Student: What is the target, and where does the binder sit?

Tutor: It is a cupin domain-containing protein from Enterobacteriaceae. A nanobody sits across several of its strands and neighbouring loops.

Student: The target sequence is MSADERQPVRINTQEAANWHGQPQRQVCPLFSGTSETVLLQKIAPGERIFCAPLVGGAEILLLQGELHAPEGCYGAGSWMRFPPDDMPALMATASRALFYLKTGHLSPTTLTGATL

The starting nanobody is DVQLVESGGGSVQAGGSLRLSCAASGKTSFINAMGWFRQAPGKEREGVAAGDRRYGKTYYADSVKGRFTVSLDNAENTVYLQMNSLKPEDTALYYCAAGPIWYAGGLYTSYYAYWGQGTQVTVSS

Predicted starting complex, target first:
């Protein structure tokens, strides 16, 4: 566990300098530790959140916009959790989607919790 | 922020080899994937090879499988591309890319938030 994992983190997510990437997908990194990575993302209409299976699972809180899935559409305030190796088909539809994304926290190392 | 600096490009004859390097500096704790993309004149940028720093998974474009090897040195925040059996169609500007997101199929350009300026690889017949 690094010293950085024990320090409080305060990020102004409205500050443009904290956003990186391309017009179709921008990220605002919030926290990266041994077991998890936490970030905000903005994705353009037509972009998928995931293009490959999740290795360490994911949790999403949709903050703005709408996401389309095979079972229906989800608006702001929707919270979703996906296990490792799932490949959820989530796409921004009519407008840019802004969401909180936590990944890696459900990896086999994190989930197995050895007790001796 | 994160800065990426590529090196190792150059000119070689077909059948030759080159090794590219890309060192990351700055806030490297947010780098969970590193990889290589390329763009030939008049073509779209395409994924070549990438590696996941957290789980150790690697990904290759079909056109380079068996010829190119990507490797990561996590202690040095560096990604390498060993290019063997080079062909004229491998001629391109090669970009290093890095990002905080890792996925099993990690050659999708929009998942990489940080990009280098590129290093030229030219393969003559």
């Amino acid at each position: 566990m690094s010293a950085d994992e024990r320090q409080p983190v305060r990020i102004n997510t409205q500050e443009a300098a904290n956003w990186h990437g391309q017009p179709q997908r921008q990220v605002c990194p919030l926290f990266s530790g041994t077991s998890e990575t936490v970030l905000l993302q903005k994705i353009a209409p037509g972009e998928r959140i995931f293009c490959a299976p999740l290795v360490g699972g994911a949790e999403i809180l949709l903050l703005q916009g709408e996401l389309h899935a095979p079972e229906g559409c989800y608006g702001a305030g929707s919270w979703m959790r996906f296990p490792p190796d799932d490949m959820p088909a989530l796409m921004a539809t009519a407008s840019r989607a802004l969401f909180y994304l936590k990944t890696g926290h459900l990896s086999p190392t994190t989930l197995t919790g050895a007790t001796l | 922020d994160v800065q990426l600096v590529e090196s190792g490009g150059g000119s070689v004859q077909a059948g030759g080899s080159l090794r590219l390097s890309c060192a990351a500096s700055g806030k490297t704790s947010f780098i969970n994937a590193m990889g290589w993309f390329r763009q030939a004149p008049g073509k779209e940028r395409e994924g070549v090879a990438a590696g996941d720093r957290r789980y150790g998974k690697t990904y290759y474009a079909d056109s380079v499988k068996g010829r190119f090897t990507v490797s990561l040195d996590n202690a040095e925040n560096t990604v390498y591309l060993q290019m063997n059996s080079l062909k004229p169609e491998d001629t391109a500007l090669y970009y290093c890319a890095a990002g905080p997101i890792w996925y099993a199929g990690g050659l999708y350009t929009s998942y990489y938030a940080y990009w280098g300026q590129g290093t030229q690889v030219t393969v003559s017949s």

Tutor: Numbering is sequential along each chain, not an antibody scheme. All structures and effects of edits are inferred by computation, not measured. Each round edits the template, the best nanobody so far.

Student: Is the variant with phenylalanine 30 to aspartate and tyrosine 112 to arginine a stronger binder?

Tutor: No, it is predicted to be far weaker, with no reliable pose. Phe30 in CDR1 lies against target Pro29, Leu30, Phe31 and Ser32, while Tyr112 in CDR3 only grazes target Gln22. Putting charge on that largely nonpolar patch is the likelier cause.

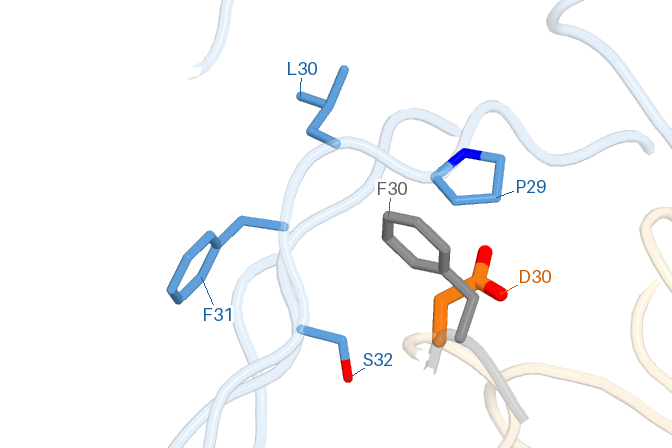
Phenylalanine 30 to aspartate, overlaid on the earlier pose near target Pro29 to Ser32, with the old side chain gray, the new orange and the target blue. Throughout, dashed lines are the polar contacts of just the one model drawn; the description keeps to bonds found in a majority of the models.

Student: Would lysine 57 to leucine with alanine 113 to lysine be preferred over the template?

Tutor: No, the template is predicted to bind far better. Lys57 in CDR2 only brushes target Val55, but Ala113 rests on target His20 and shares a backbone hydrogen bond with Gly21. Lysine may crowd that spot, though the variant's pose is too uncertain to tell.

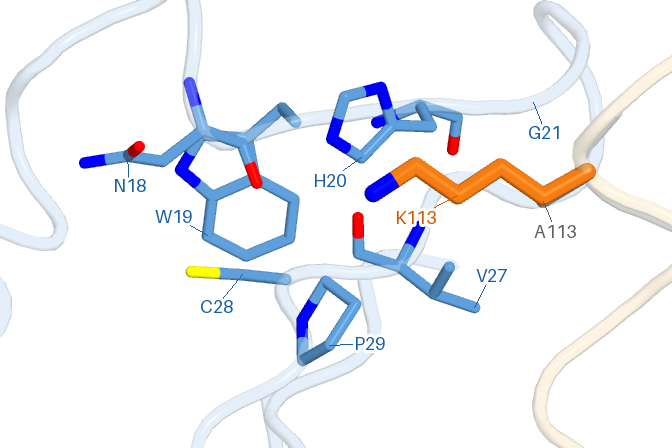
Alanine 113 to lysine, overlaid on the earlier pose near target His20 and Gly21.

Student: Does tyrosine 55 to glycine with tyrosine 112 to aspartate enhance binding?

Tutor: No, predicted binding falls sharply, and no dependable pose emerges. Glycine removes the CDR2 ring that covers target Val55, which may matter more than Tyr112's light touch on target Gln22.

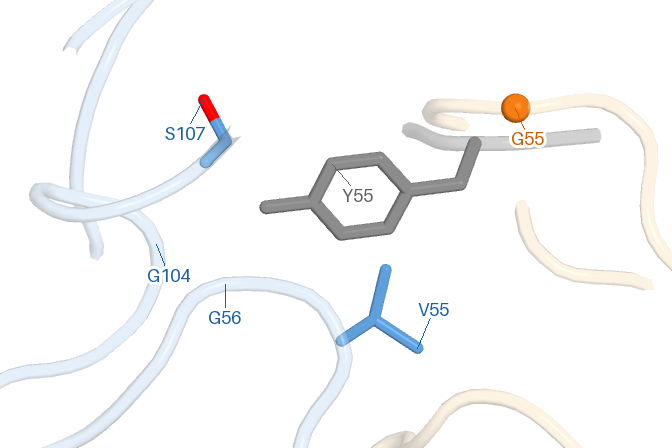
Tyrosine 55 to glycine, overlaid on the earlier pose near target Val55 and Gly56.

Student: Does proline 100 to lysine with tyrosine 108 to tryptophan make a stronger binder?

Tutor: No, a far weaker one is predicted, without a credible pose. In CDR3, Pro100 nestles against target Val27 and Leu39, and Tyr108 against Cys51. Charge beside those hydrocarbons, or extra bulk at 108, could be responsible.

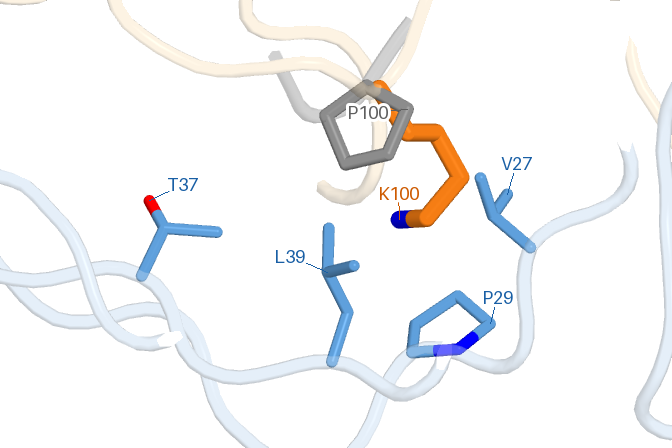
Proline 100 to lysine, near target Val27 and Leu39.

Student: Would serine 29 to aspartate with tyrosine 108 to isoleucine be preferred?

Tutor: Yes, it is predicted to bind better, and becomes the template. Asp29 keeps the backbone hydrogen bond to target Ser32, Ile108 still meets target Cys51, and the binder's Ile101 gains contact with target Leu39. A compact hydrophobe seems sufficient at 108, though neither edit can be credited alone.

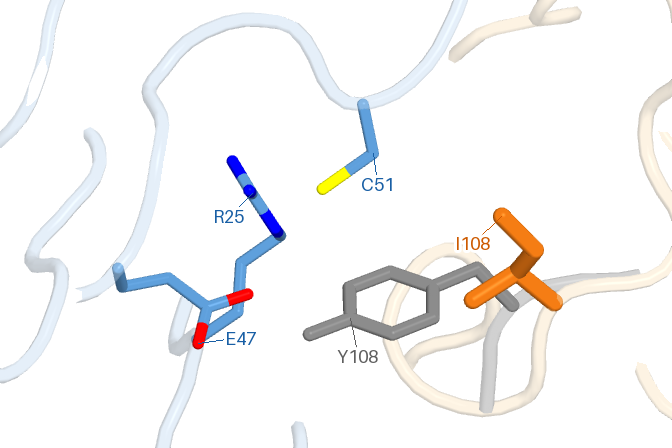
Tyrosine 108 to isoleucine, near target Cys51.

Student: Does proline 100 to asparagine with tyrosine 114 to leucine enhance binding?

Tutor: No, it greatly reduces predicted binding and leaves the pose unresolved. Asparagine lacks proline's rigidity and nonpolar surface for target Val27 and Leu39, while leucine removes the ring lying against target His20. Either could matter.

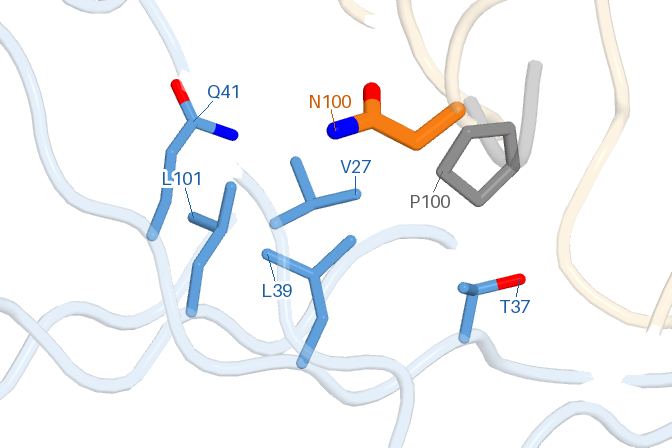
Proline 100 to asparagine, near target Val27 and Leu39.

Student: Is binding stronger with tyrosine 55 to aspartate and tyrosine 103 to glycine?

Tutor: No, it is predicted to be far weaker. Tyr55 contacts target Val55 and Ser107, and Tyr103 in CDR3 contacts target Ala52 and Leu54. Their replacements hardly reach the target, and Ile101 loses target Leu39. The lost aromatic packing probably explains it.

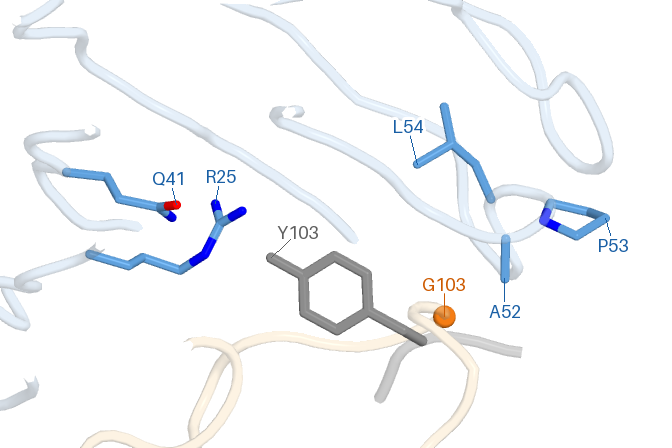
Tyrosine 103 to glycine, near target Ala52, Pro53 and Leu54.

Student: Would isoleucine 108 to asparagine with tyrosine 114 to methionine be preferred?

Tutor: No, the template is predicted to bind better. Polar Asn108 only skims target Cys51, and Met114 makes no lasting contact where tyrosine met target His20. Both edits give up packing.

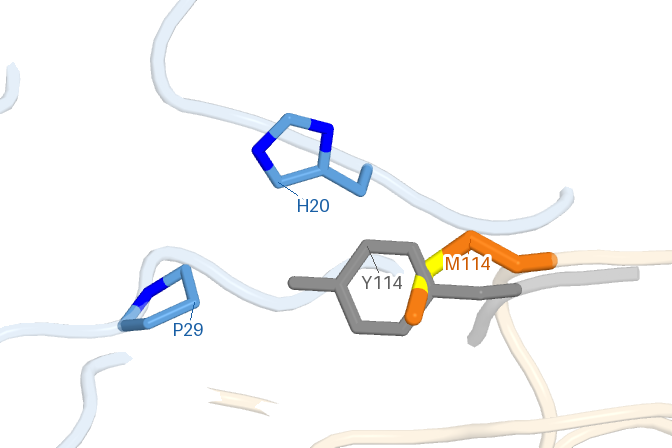
Tyrosine 114 to methionine, near target His20 and Pro29.

Student: Does tryptophan 102 to aspartate with serine 110 to asparagine enhance binding?

Tutor: Yes, it enhances predicted binding, and both CDR3 edits enter the template. Position 102 trades contact with target Val55 for hydrogen bonds to Thr37 and Thr103. Asn110 keeps serine's contact with target Gln24 and adds hydrogen bonds to Arg25 and Glu47. These polar pairings plausibly outweigh losses elsewhere, including Asp29's bond to target Ser32.

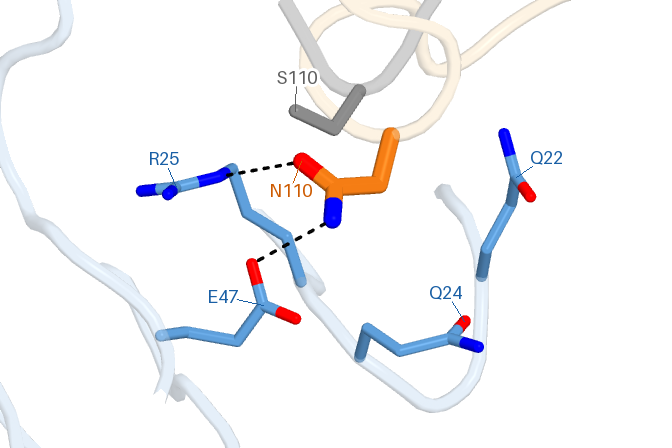
Serine 110 to asparagine, near target Gln24, Arg25 and Glu47.

Student: Does asparagine 32 to leucine with isoleucine 101 to glutamine give a stronger binder?

Tutor: No, the prediction is far weaker. Leu32 in CDR1 touches target Thr37 but cannot make asparagine's hydrogen bonds to it and Ser32. Gln101 gives up isoleucine's packing on target Val27 for glancing contacts. Each swap appears to mismatch its surroundings in polarity.

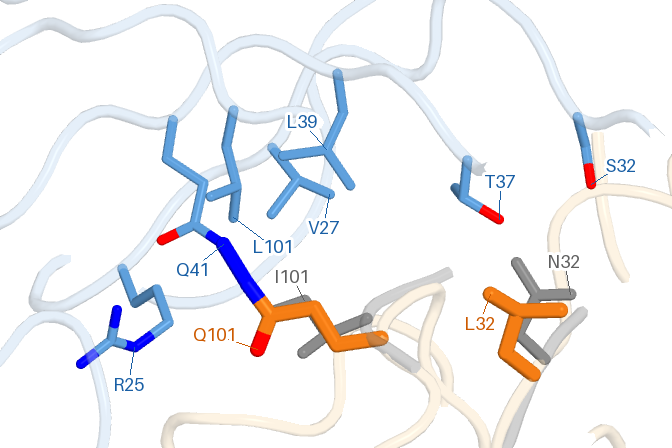
Isoleucine 101 to glutamine and asparagine 32 to leucine, near target Val27, Ser32, Thr37 and Leu39.

Student: Would glycine 51 to isoleucine with tyrosine 111 to threonine be preferred?

Tutor: No, the template is expected to bind far better. Tyr111 in CDR3 lies against target Arg25 and Cys51 and hydrogen-bonds to the backbone of Ile49 and Cys51. Threonine seems too short for that. Binder position 51 makes no stable target contact either way, but added bulk could disturb CDR2.

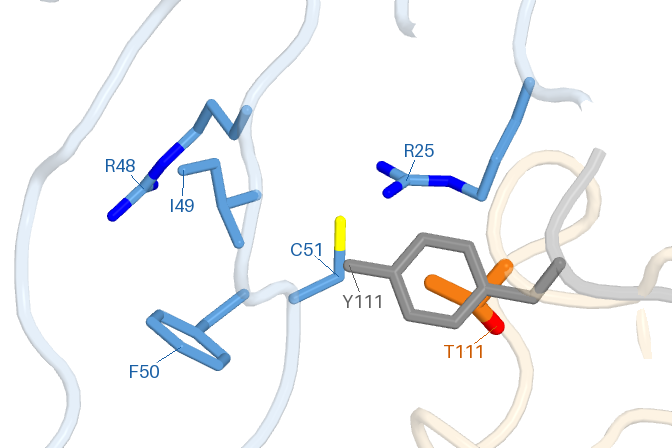
Tyrosine 111 to threonine, near target Arg25, Ile49 and Cys51.

Student: Does arginine 53 to serine with asparagine 110 to glycine enhance binding?

Tutor: No, it reduces predicted binding. Gly110 forfeits the hydrogen bonds to target Arg25 and Glu47. That is the likelier cause, since neither residue at 53 in CDR2 consistently touches the target.

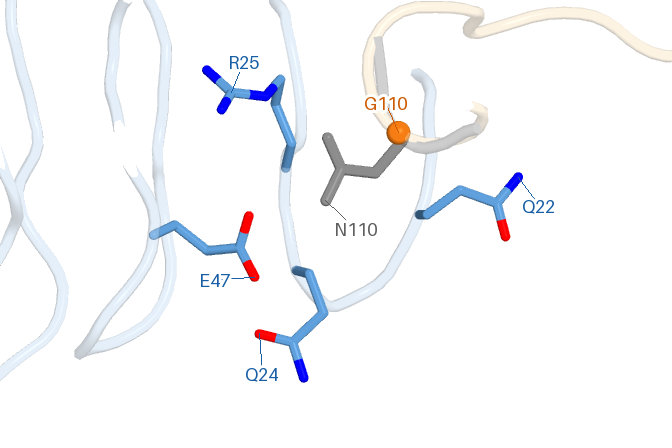
Asparagine 110 to glycine, near target Gln24, Arg25 and Glu47.

Student: Is the variant with aspartate 52 to asparagine and tyrosine 112 to leucine a stronger binder?

Tutor: Yes, it is predicted to be stronger, and becomes the template. Position 52 in CDR2 stays out of steady contact, while Leu112 turns a faint touch on target Gln22 into a backbone hydrogen bond. Asp29 regains its bond to target Ser32 and Tyr103 bonds to target Ala52 through the backbone, though Asp102 loses target Thr37 and Asn32 loses target Ser32. The benefit may be indirect, through loop positioning.

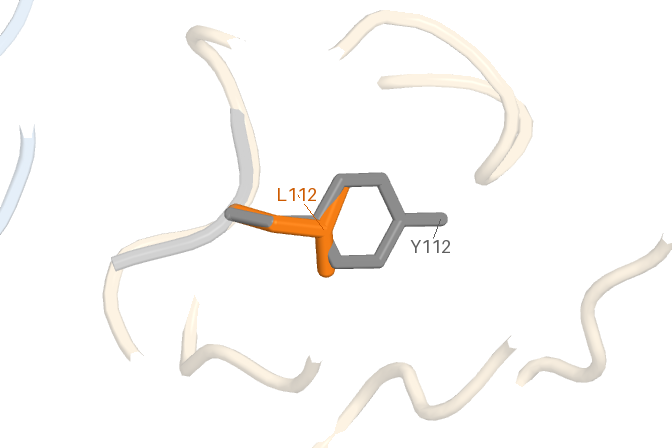
Tyrosine 112 to leucine, with no target residue close enough to draw.

Student: Would tyrosine 55 to phenylalanine with alanine 113 to glycine be preferred?

Tutor: No, the template is predicted to bind far better. Phe55 still covers target Val55 and Gly56 but lacks tyrosine's hydrogen bond to the Gly56 backbone. Gly113 loses target His20, and the backbone bonds of Tyr103 and Leu112 disappear. The missing hydroxyl, a looser CDR3 or both may be responsible.

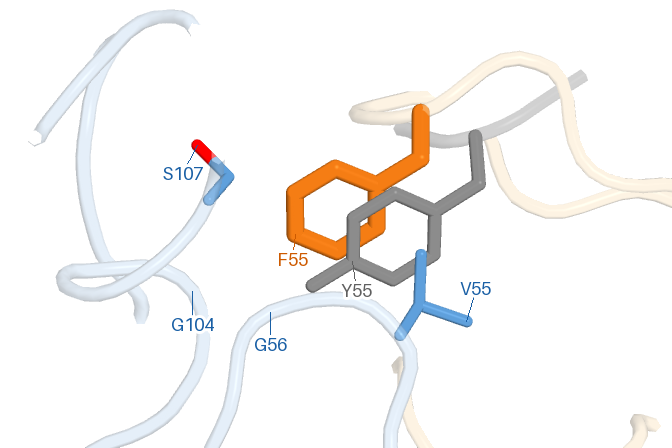
Tyrosine 55 to phenylalanine, near target Val55, Gly56 and Gly104.

Student: Does arginine 54 to threonine with proline 100 to tyrosine enhance binding?

Tutor: No, predicted binding drops steeply, with no trustworthy pose. Arg54 in CDR2 hydrogen-bonds to target Thr37 and the backbone of Gly33, Thr34 and Glu36, a span threonine is unlikely to cover. Tyrosine may also fit poorly against target Val27 and Leu39.

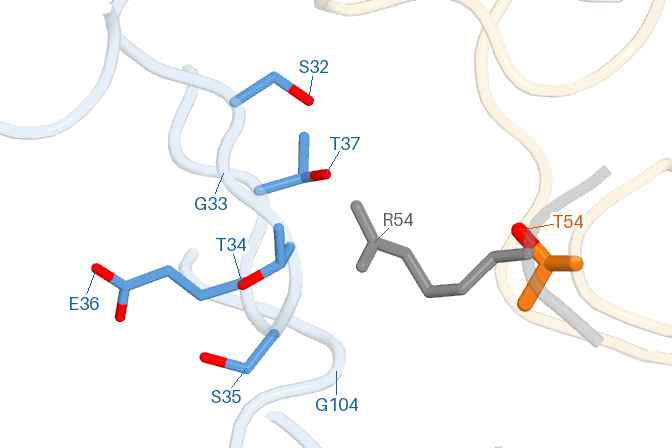
Arginine 54 to threonine, near target Gly33 to Thr37.

Student: Which design is best overall?

Tutor: The template carrying Asp29, Asn52, Asp102, Ile108, Asn110 and Leu112. It has a confidently modelled interface and is predicted to bind far better than the start.

Its sequence is DVQLVESGGGSVQAGGSLRLSCAASGKTDFINAMGWFRQAPGKEREGVAAGNRRYGKTYYADSVKGRFTVSLDNAENTVYLQMNSLKPEDTALYYCAAGPIDYAGGLITNYLAYWGQGTQVTVSS

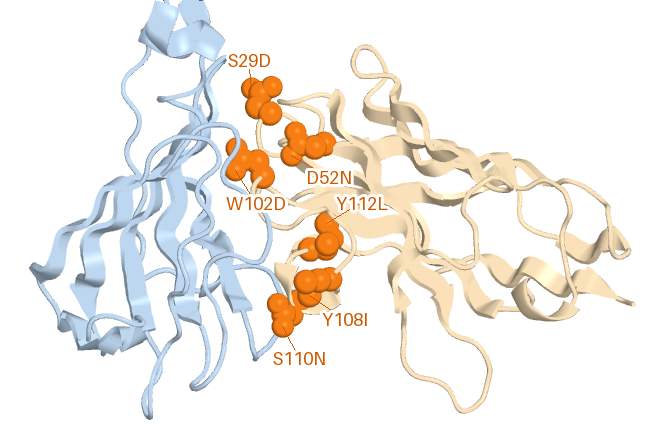
The final complex, with the target pale blue, the binder pale orange and changed side chains as orange spheres.

Student: So what does this target want from a binder?

Tutor: The predictions favor nonpolar packing from Phe30 on target Pro29 to Phe31, Pro100 and Ile101 around target Val27, and Ile108 on target Cys51. They favor tyrosines at 55, 103 and 111, which both pack and hydrogen-bond, and Ala113 and Tyr114 against target His20. Polar partners suit the rest: Asn32 and Arg54 around target Thr37, Asp102 for target Thr103, and Asn110 for target Arg25 and Glu47.

They disfavor putting charged or polar groups on the nonpolar patches, shortening those tyrosines or Arg54, and replacing Pro100. Because the edits come in pairs, each single-position preference remains an inference.